A minibinder against a DUF503 domain-containing protein

The target is a bacterial DUF503 domain-containing protein.
Target sequence: MLVAICQIEMLIIDSHSLKDKRSVVKSLKERIRQKFNVSIAEVAENDHHSLALLGVAIVSNNKRHLEQIFTKILTFIEQDGRVEIVRQLFELG
Starting binder sequence: SDEYEVTADRDEDEDGDPVYVVRVLRDGKVVQTITVPLDNPDNEKAAKFAARLYREGRLLIRDSER

Predicted structure:
Amino acid sequence: MLVAICQIEMLIIDSHSLKDKRSVVKSLKERIRQKFNVSIAEVAENDHHSLALLGVAIVSNNKRHLEQIFTKILTFIEQDGRVEIVRQLFELG
Amino acid sequence: SDEYEVTADRDEDEDGDPVYVVRVLRDGKVVQTITVPLDNPDNEKAAKFAARLYREGRLLIRDSER
């Protein structure tokens, strides 16, 4: 059984408060969890009203499947239109 | 370079459901908390792997005091 840990740092477009950020992030987390059946959490709370860091855990017996799911998650986030991905990390164990 | 301590423990969320909590600390203060639900039996393995990656400096840490 293989595990991937992914971190996705996002800029929330037109966010002017922590409330605006949390609303968008909560919506994205729920949609990703439902669509991809992955474990997802917001990894850090910070004072920046526009930056968020998501942590995603994916478990599979197939390395290519882990890579494919990560790519699909990135594409899903990009197509949402409310956020811009500024950094991503993928660690496979 | 900044040094972080990492703890990883089983716990319960506010509803009493089992979770795995990874905490990243700087100078004895928690700066990042990752709460992993244990509703999937594979999630504990994933949480332990995340804790190891934090100890190895391979994951992003967003220190809220910065």
Every structure and every binding effect described here is computed; none has been measured.

1. Q: Give a verdict on S to F at position 64 of the binder: tighter, looser, or same binding?
A: Same, by prediction. The reference (the best design so far, here the starting one) has S64 in a loop, where it only grazes the target's D47. F64 lies against the target's N46 instead. A greasy ring probably gains little from a polar neighbour like asparagine. The mutation is not carried forward.

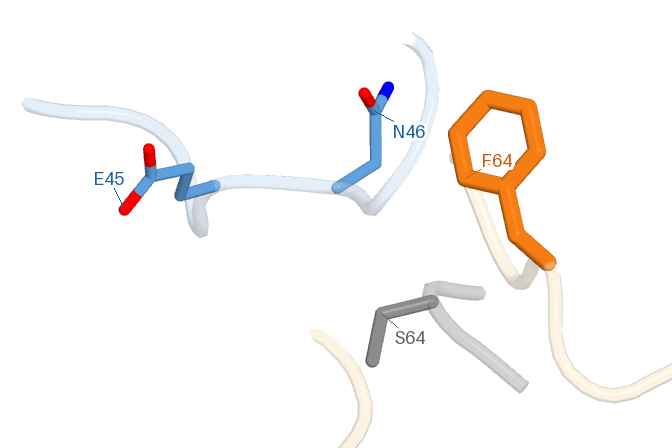
Close-up of S to F at position 64, with the old side chain in gray, the new one in orange, and the target's E45 and N46 in blue. In every panel, a dashed line is a polar contact in that particular model; some don't hold up in repeat predictions, and the text doesn't count them.

2. Q: Do F to N at position 49 and A to L at position 50, made together, favour binding or disfavour it?
A: They are predicted to disfavour it, so the reference stands. Both positions are on the binder's first helix. F49 covers the target's V3, I5, E91, L92 and G93, and A50 touches I5. Neither new side chain is placed reliably, so their contacts cannot be read. Polar N49 probably suits this greasy patch poorly, but the pair does not show which mutation does the harm.

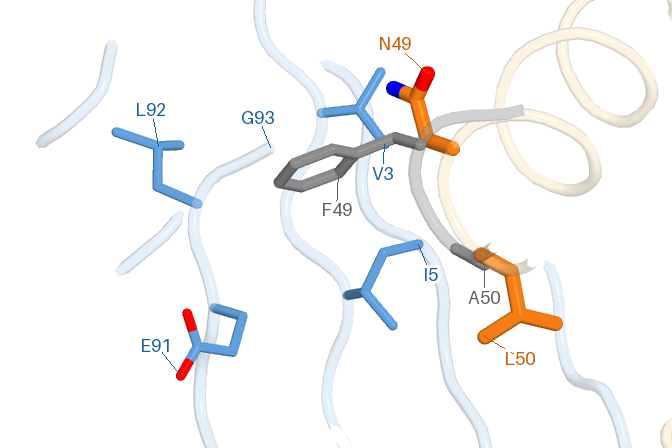
Close-up of F to N at position 49 and A to L at position 50, with the target's V3, I5, E91, L92 and G93.

3. Q: Suppose I to W at position 34 and F to Y at position 49 were both present. Would this binder become a poorer binder of the target?
A: No, a better one, the model predicts, and this candidate becomes the reference. On the third strand, I34 only brushes the target's V43, while W34 reaches I5, V43, G55 and V56. On the helix, Y49 keeps most of F49's contacts and adds hydrogen bonds to the backbone of L92 and G93. The binder's Y54 loses its hydrogen bond to Q7. The larger aromatic surface of W34 and the hydroxyl of Y49 may both help, but their shares are not separated here.

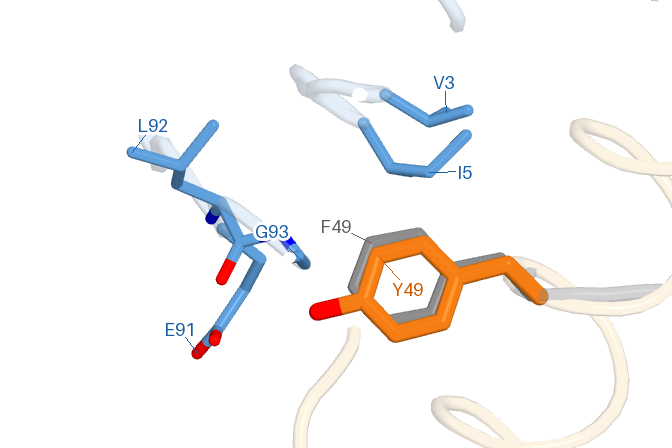
Close-up of F to Y at position 49, with the target's V3, I5, E91, L92 and G93.

4. Q: Describe how the candidate with L to Q at position 59 binds the target compared with the reference.
A: It is predicted to bind far more weakly, and the reference is kept. L59 sits in a loop and packs against the target's I5 and Q7. Q59 has no dependable modelled position. A likely reason is that a polar side chain replaces a greasy one beside I5.

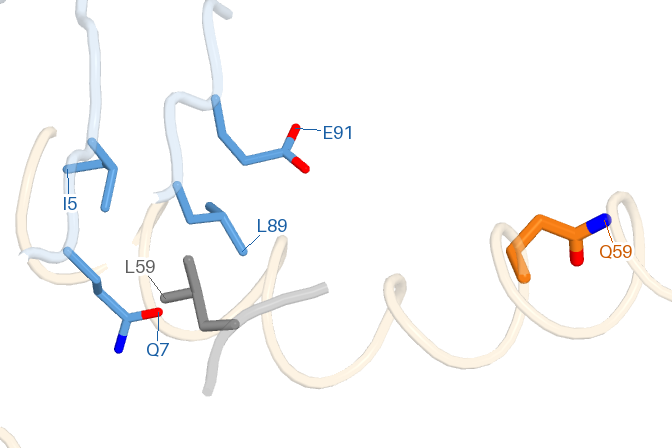
Close-up of L to Q at position 59, the variant laid onto the earlier design's pose, with the target's I5, Q7, L89 and E91.

5. Q: Would you expect N to H at position 43 together with R to E at position 62 to help this binder engage the target?
A: No, the pair should hinder engagement badly, according to the prediction, and it is dropped. N43, on the helix, hydrogen-bonds to the target's S39. R62, in a loop, forms a salt bridge with E9 and touches the target's L53, though it also lies near the like-charged R87. Neither replacement is confidently placed. Putting a negative charge near E9 plausibly hurts, but the share of each mutation is unknown.

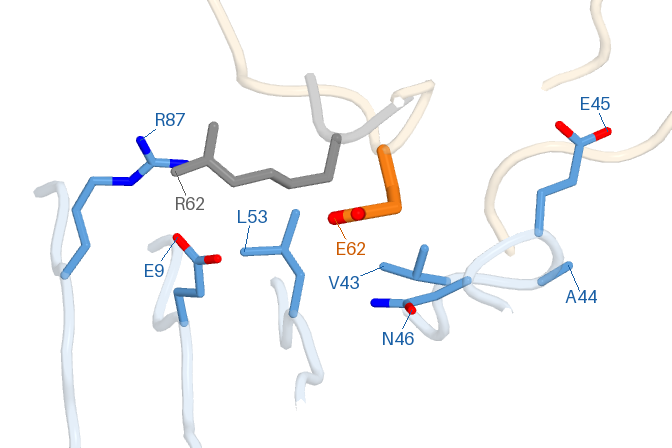
Close-up of R to E at position 62, with the target's E9, V43, A44, E45, N46, L53 and R87.

6. Q: Give a verdict on L to I at position 60: tighter, looser, or same binding?
A: Tighter, by prediction, and I60 joins the reference. This loop residue hydrogen-bonds to the target's Q7 through its own backbone, and that bond stays. Its side chain still packs on Q7, L53 and R87 but leaves L89, while the binder's S64 now touches N46. These small changes do not really explain the gain.

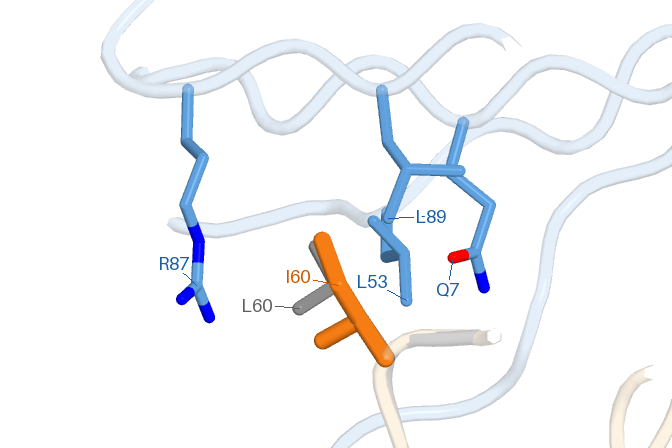
Close-up of L to I at position 60, with the target's Q7, L53, R87 and L89.

7. Q: Does I to T at position 60 favour binding or disfavour it?
A: It is predicted to disfavour it strongly, so I60 stays. T60 keeps the backbone hydrogen bond to the target's Q7 and adds side-chain hydrogen bonds to Q7 and R87. It still packs on L53 and R87, but no longer on Q7. The likely lesson is that new polar bonds do not repay the loss of greasy surface here.

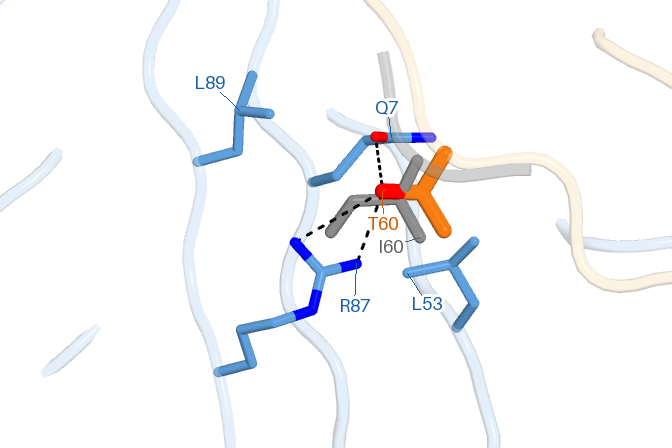
Close-up of I to T at position 60, with the target's Q7, L53, R87 and L89.

8. Q: Suppose L to I at position 53 and R to H at position 62 were both present. Would this binder become a poorer binder of the target?
A: Yes, a far poorer one, the prediction says, and the reference is unchanged. The binder's L53, on the helix, packs on the target's I5 and E91. R62 holds its salt bridge with E9 and touches E45 and the target's L53. The model places neither new side chain with certainty. Histidine is often uncharged, so it may pair less well with E9, but the effect of I53 cannot be told apart.

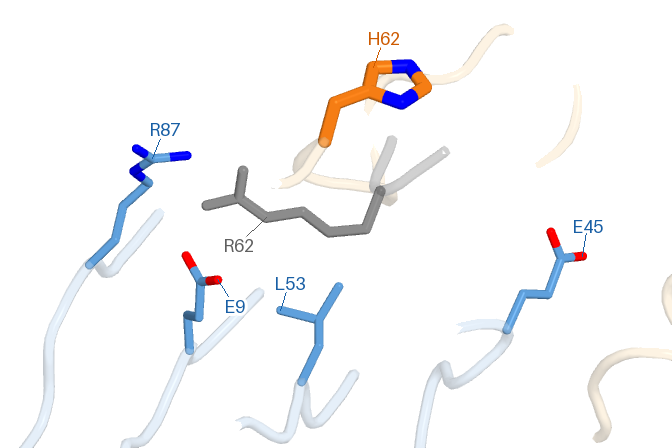
Close-up of R to H at position 62, with the target's E9, E45, L53 and R87.

9. Q: Describe how the candidate with V to I at position 36 binds the target compared with the reference.
A: It is predicted to bind far more tightly, and it becomes the reference. V36, on the third strand, packs on the target's A41, whereas I36 only skims S39 and A57. Elsewhere, the binder's D42 reaches M1 and A46 reaches V3, but N43 loses its hydrogen bond to S39 and Y49 loses its bond to G93. With gains and losses so mixed, the contacts do not account for so large an improvement.

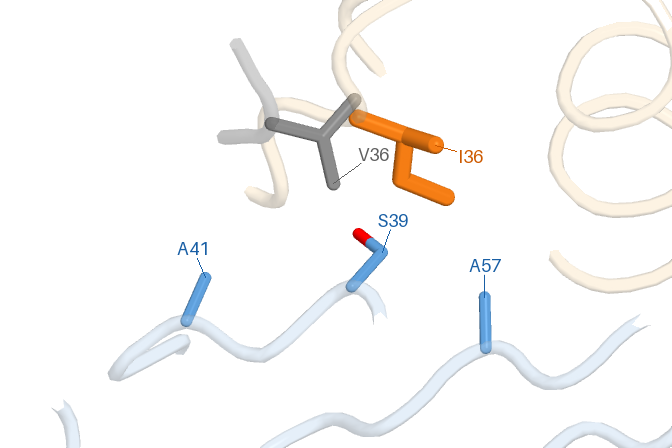
Close-up of V to I at position 36, with the target's S39, A41 and A57.

10. Q: Would you expect N to D at position 43 to help this binder engage the target?
A: No, it should hinder engagement severely, the model predicts, so N43 remains. In the reference, this helix residue only lightly meets the target's S39 and V59. D43 has no trustworthy placement. The mutation adds a negative charge, which may be unwelcome beside greasy V59, though such light contacts hardly foretell so large a loss.

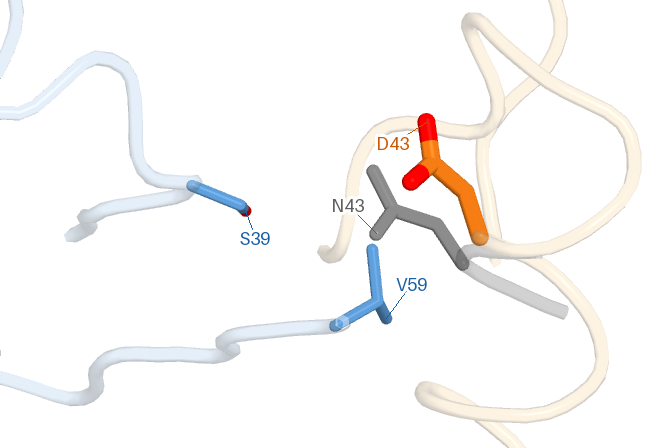
Close-up of N to D at position 43, the variant laid onto the earlier design's pose, with the target's S39 and V59.

11. Q: Give a verdict on T to V at position 33 with L to H at position 53: tighter, looser, or same binding?
A: Much looser, by prediction, and the pair is set aside. T33, on the third strand, shares a backbone-to-backbone hydrogen bond with the target's V43. The binder's L53 packs on I5 and E91. Neither new residue is modelled with confidence. Polar H53 is probably a poor partner for I5, but the two mutations were never tried apart.

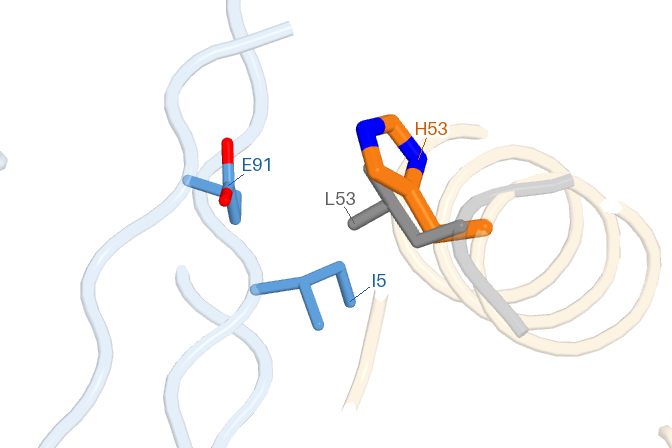
Close-up of L to H at position 53, the variant laid onto the earlier design's pose, with the target's I5 and E91.

12. Q: Does L to F at position 59 favour binding or disfavour it?
A: It is predicted to disfavour it strongly, and L59 is retained. The loop leucine packs on the target's I5 and Q7, while F59 finds no reliable position. Phenylalanine is greasy too, so polarity is not the problem; its bulkier ring may simply not fit.

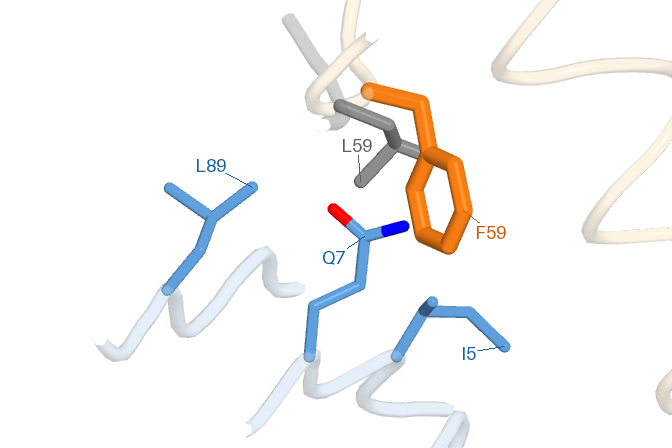
Close-up of L to F at position 59, with the target's I5, Q7 and L89.

13. Q: Suppose I to H at position 36 were present. Would this binder become a poorer binder of the target?
A: Yes, a plainly poorer one, by prediction, and I36 stays. H36 grazes the same target residues, S39 and A57. Elsewhere, Y49 regains its bond to the backbone of G93 and R58 packs on E91, but D42 leaves M1 and A46 leaves V3. Histidine's polarity may suit this strand position less well than a greasy side chain, though the contacts alone do not settle it.

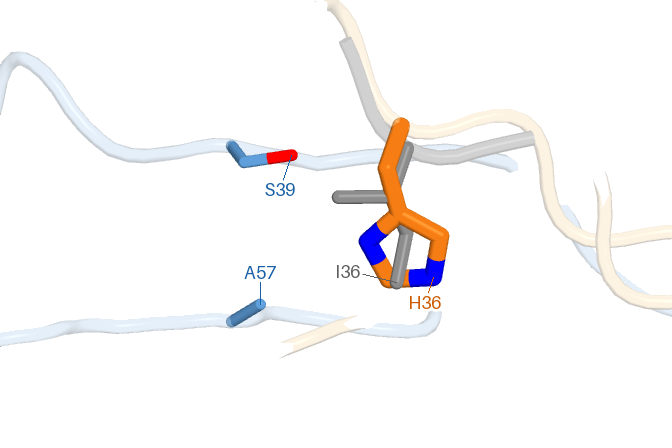
Close-up of I to H at position 36, with the target's S39 and A57.

14. Q: Describe how the candidate with W to F at position 34 binds the target compared with the reference.
A: It is predicted to bind far more weakly, so W34 is kept. W34 packs on the target's I5, V43, G55 and V56. F34 holds no lasting contact, the whole pose shifts, and the binder's R62 loses its salt bridge with E9. The smaller ring probably cannot cover the same surface.

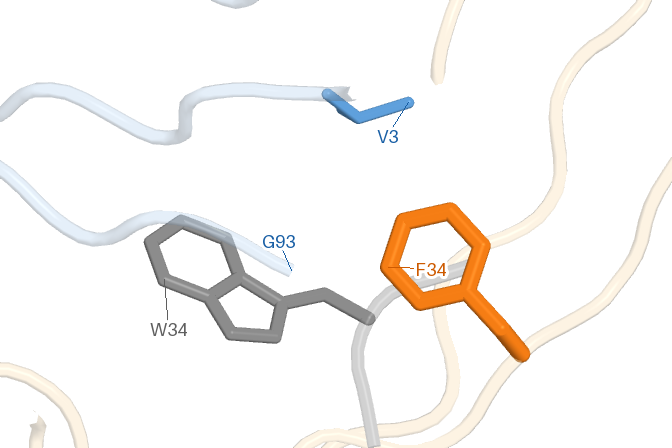
Close-up of W to F at position 34, the old binder laid onto the new pose, with the target's V3 and G93.

15. Q: Would you expect N to L at position 43 together with R to T at position 58 to help this binder engage the target?
A: No, the pair should hinder engagement severely, the prediction says, and the reference stands. N43 lightly touches the target's S39 and V59, and R58, in a loop, forms a salt bridge with E91. Neither L43 nor T58 is placed with confidence. Threonine has no charge to offer E91, which is a likely cost, but L43 may share the blame.

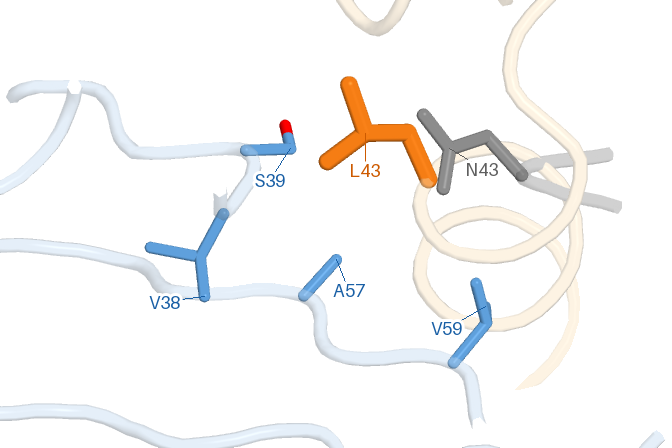
Close-up of N to L at position 43, the variant laid onto the earlier design's pose, with the target's V38, S39, A57 and V59.

16. Q: Give a verdict on W to M at position 34: tighter, looser, or same binding?
A: Looser, by prediction, so W34 stays. M34 packs only on the target's A41 and V43, giving up I5, G55 and V56. The binder's T33 and T35 gain backbone hydrogen bonds to A44 and E42, and N43 bonds to S39 again. Those gains do not offset the loss, perhaps because methionine is smaller than tryptophan and lacks its flat aromatic face.

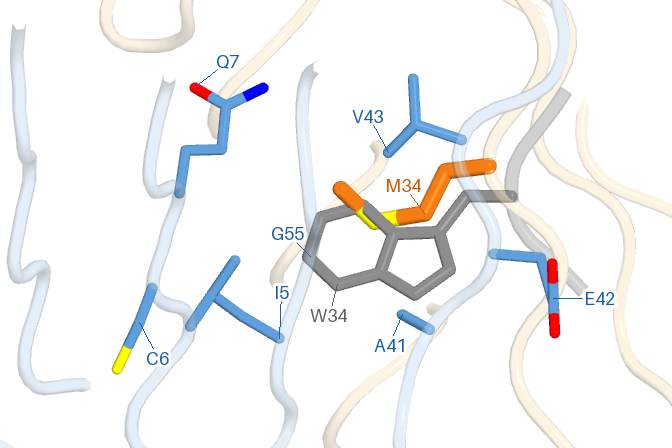
Close-up of W to M at position 34, with the target's I5, C6, Q7, A41, E42, V43 and G55.

The best predicted design is the reference left standing after the last candidate. It carries I to W at position 34, V to I at 36, F to Y at 49 and L to I at 60, and its predicted binding is far better than the start's.
Final binder sequence: SDEYEVTADRDEDEDGDPVYVVRVLRDGKVVQTWTIPLDNPDNEKAAKYAARLYREGRLIIRDSER

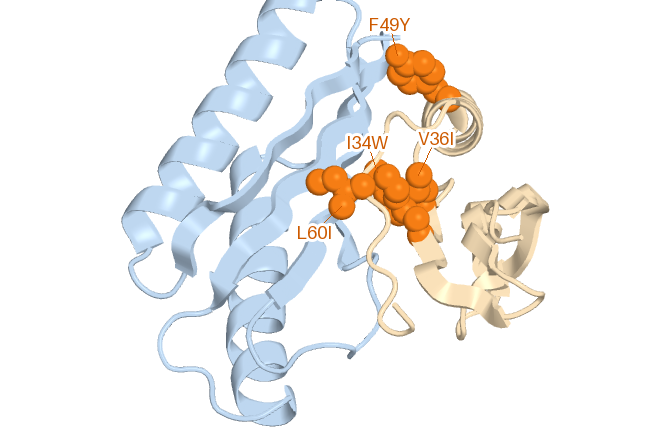
The whole final complex, with the target in pale blue, the binder in pale orange, and the side chains that differ from the start as orange spheres.

Q: What does this target want from a binder?
A: The predictions favour a broad greasy contact framed by charge pairs. Position 34 calls for tryptophan over the target's I5, V43, G55 and V56, since both phenylalanine and methionine do worse. Position 59 wants leucine, as neither a polar nor a bulkier aromatic replacement is tolerated. Position 60 wants a greasy side chain, with isoleucine ahead of leucine and threonine far behind. At position 36 isoleucine beats both valine and histidine, for reasons the contacts leave unclear. Tyrosine at 49 looks well suited to V3, I5 and the backbone near L92, though it arrived together with W34.

Asparagine at 43 is best left alone: aspartate fails by itself, and histidine and leucine fail in pairs. Keeping the binder's L53 against I5, R62 opposite E9 and R58 opposite E91 also seems prudent, but those positions were changed only alongside others. What to avoid, then, is polar side chains in the greasy patch, shrinking W34, and giving up the positive charges that face the target's glutamates.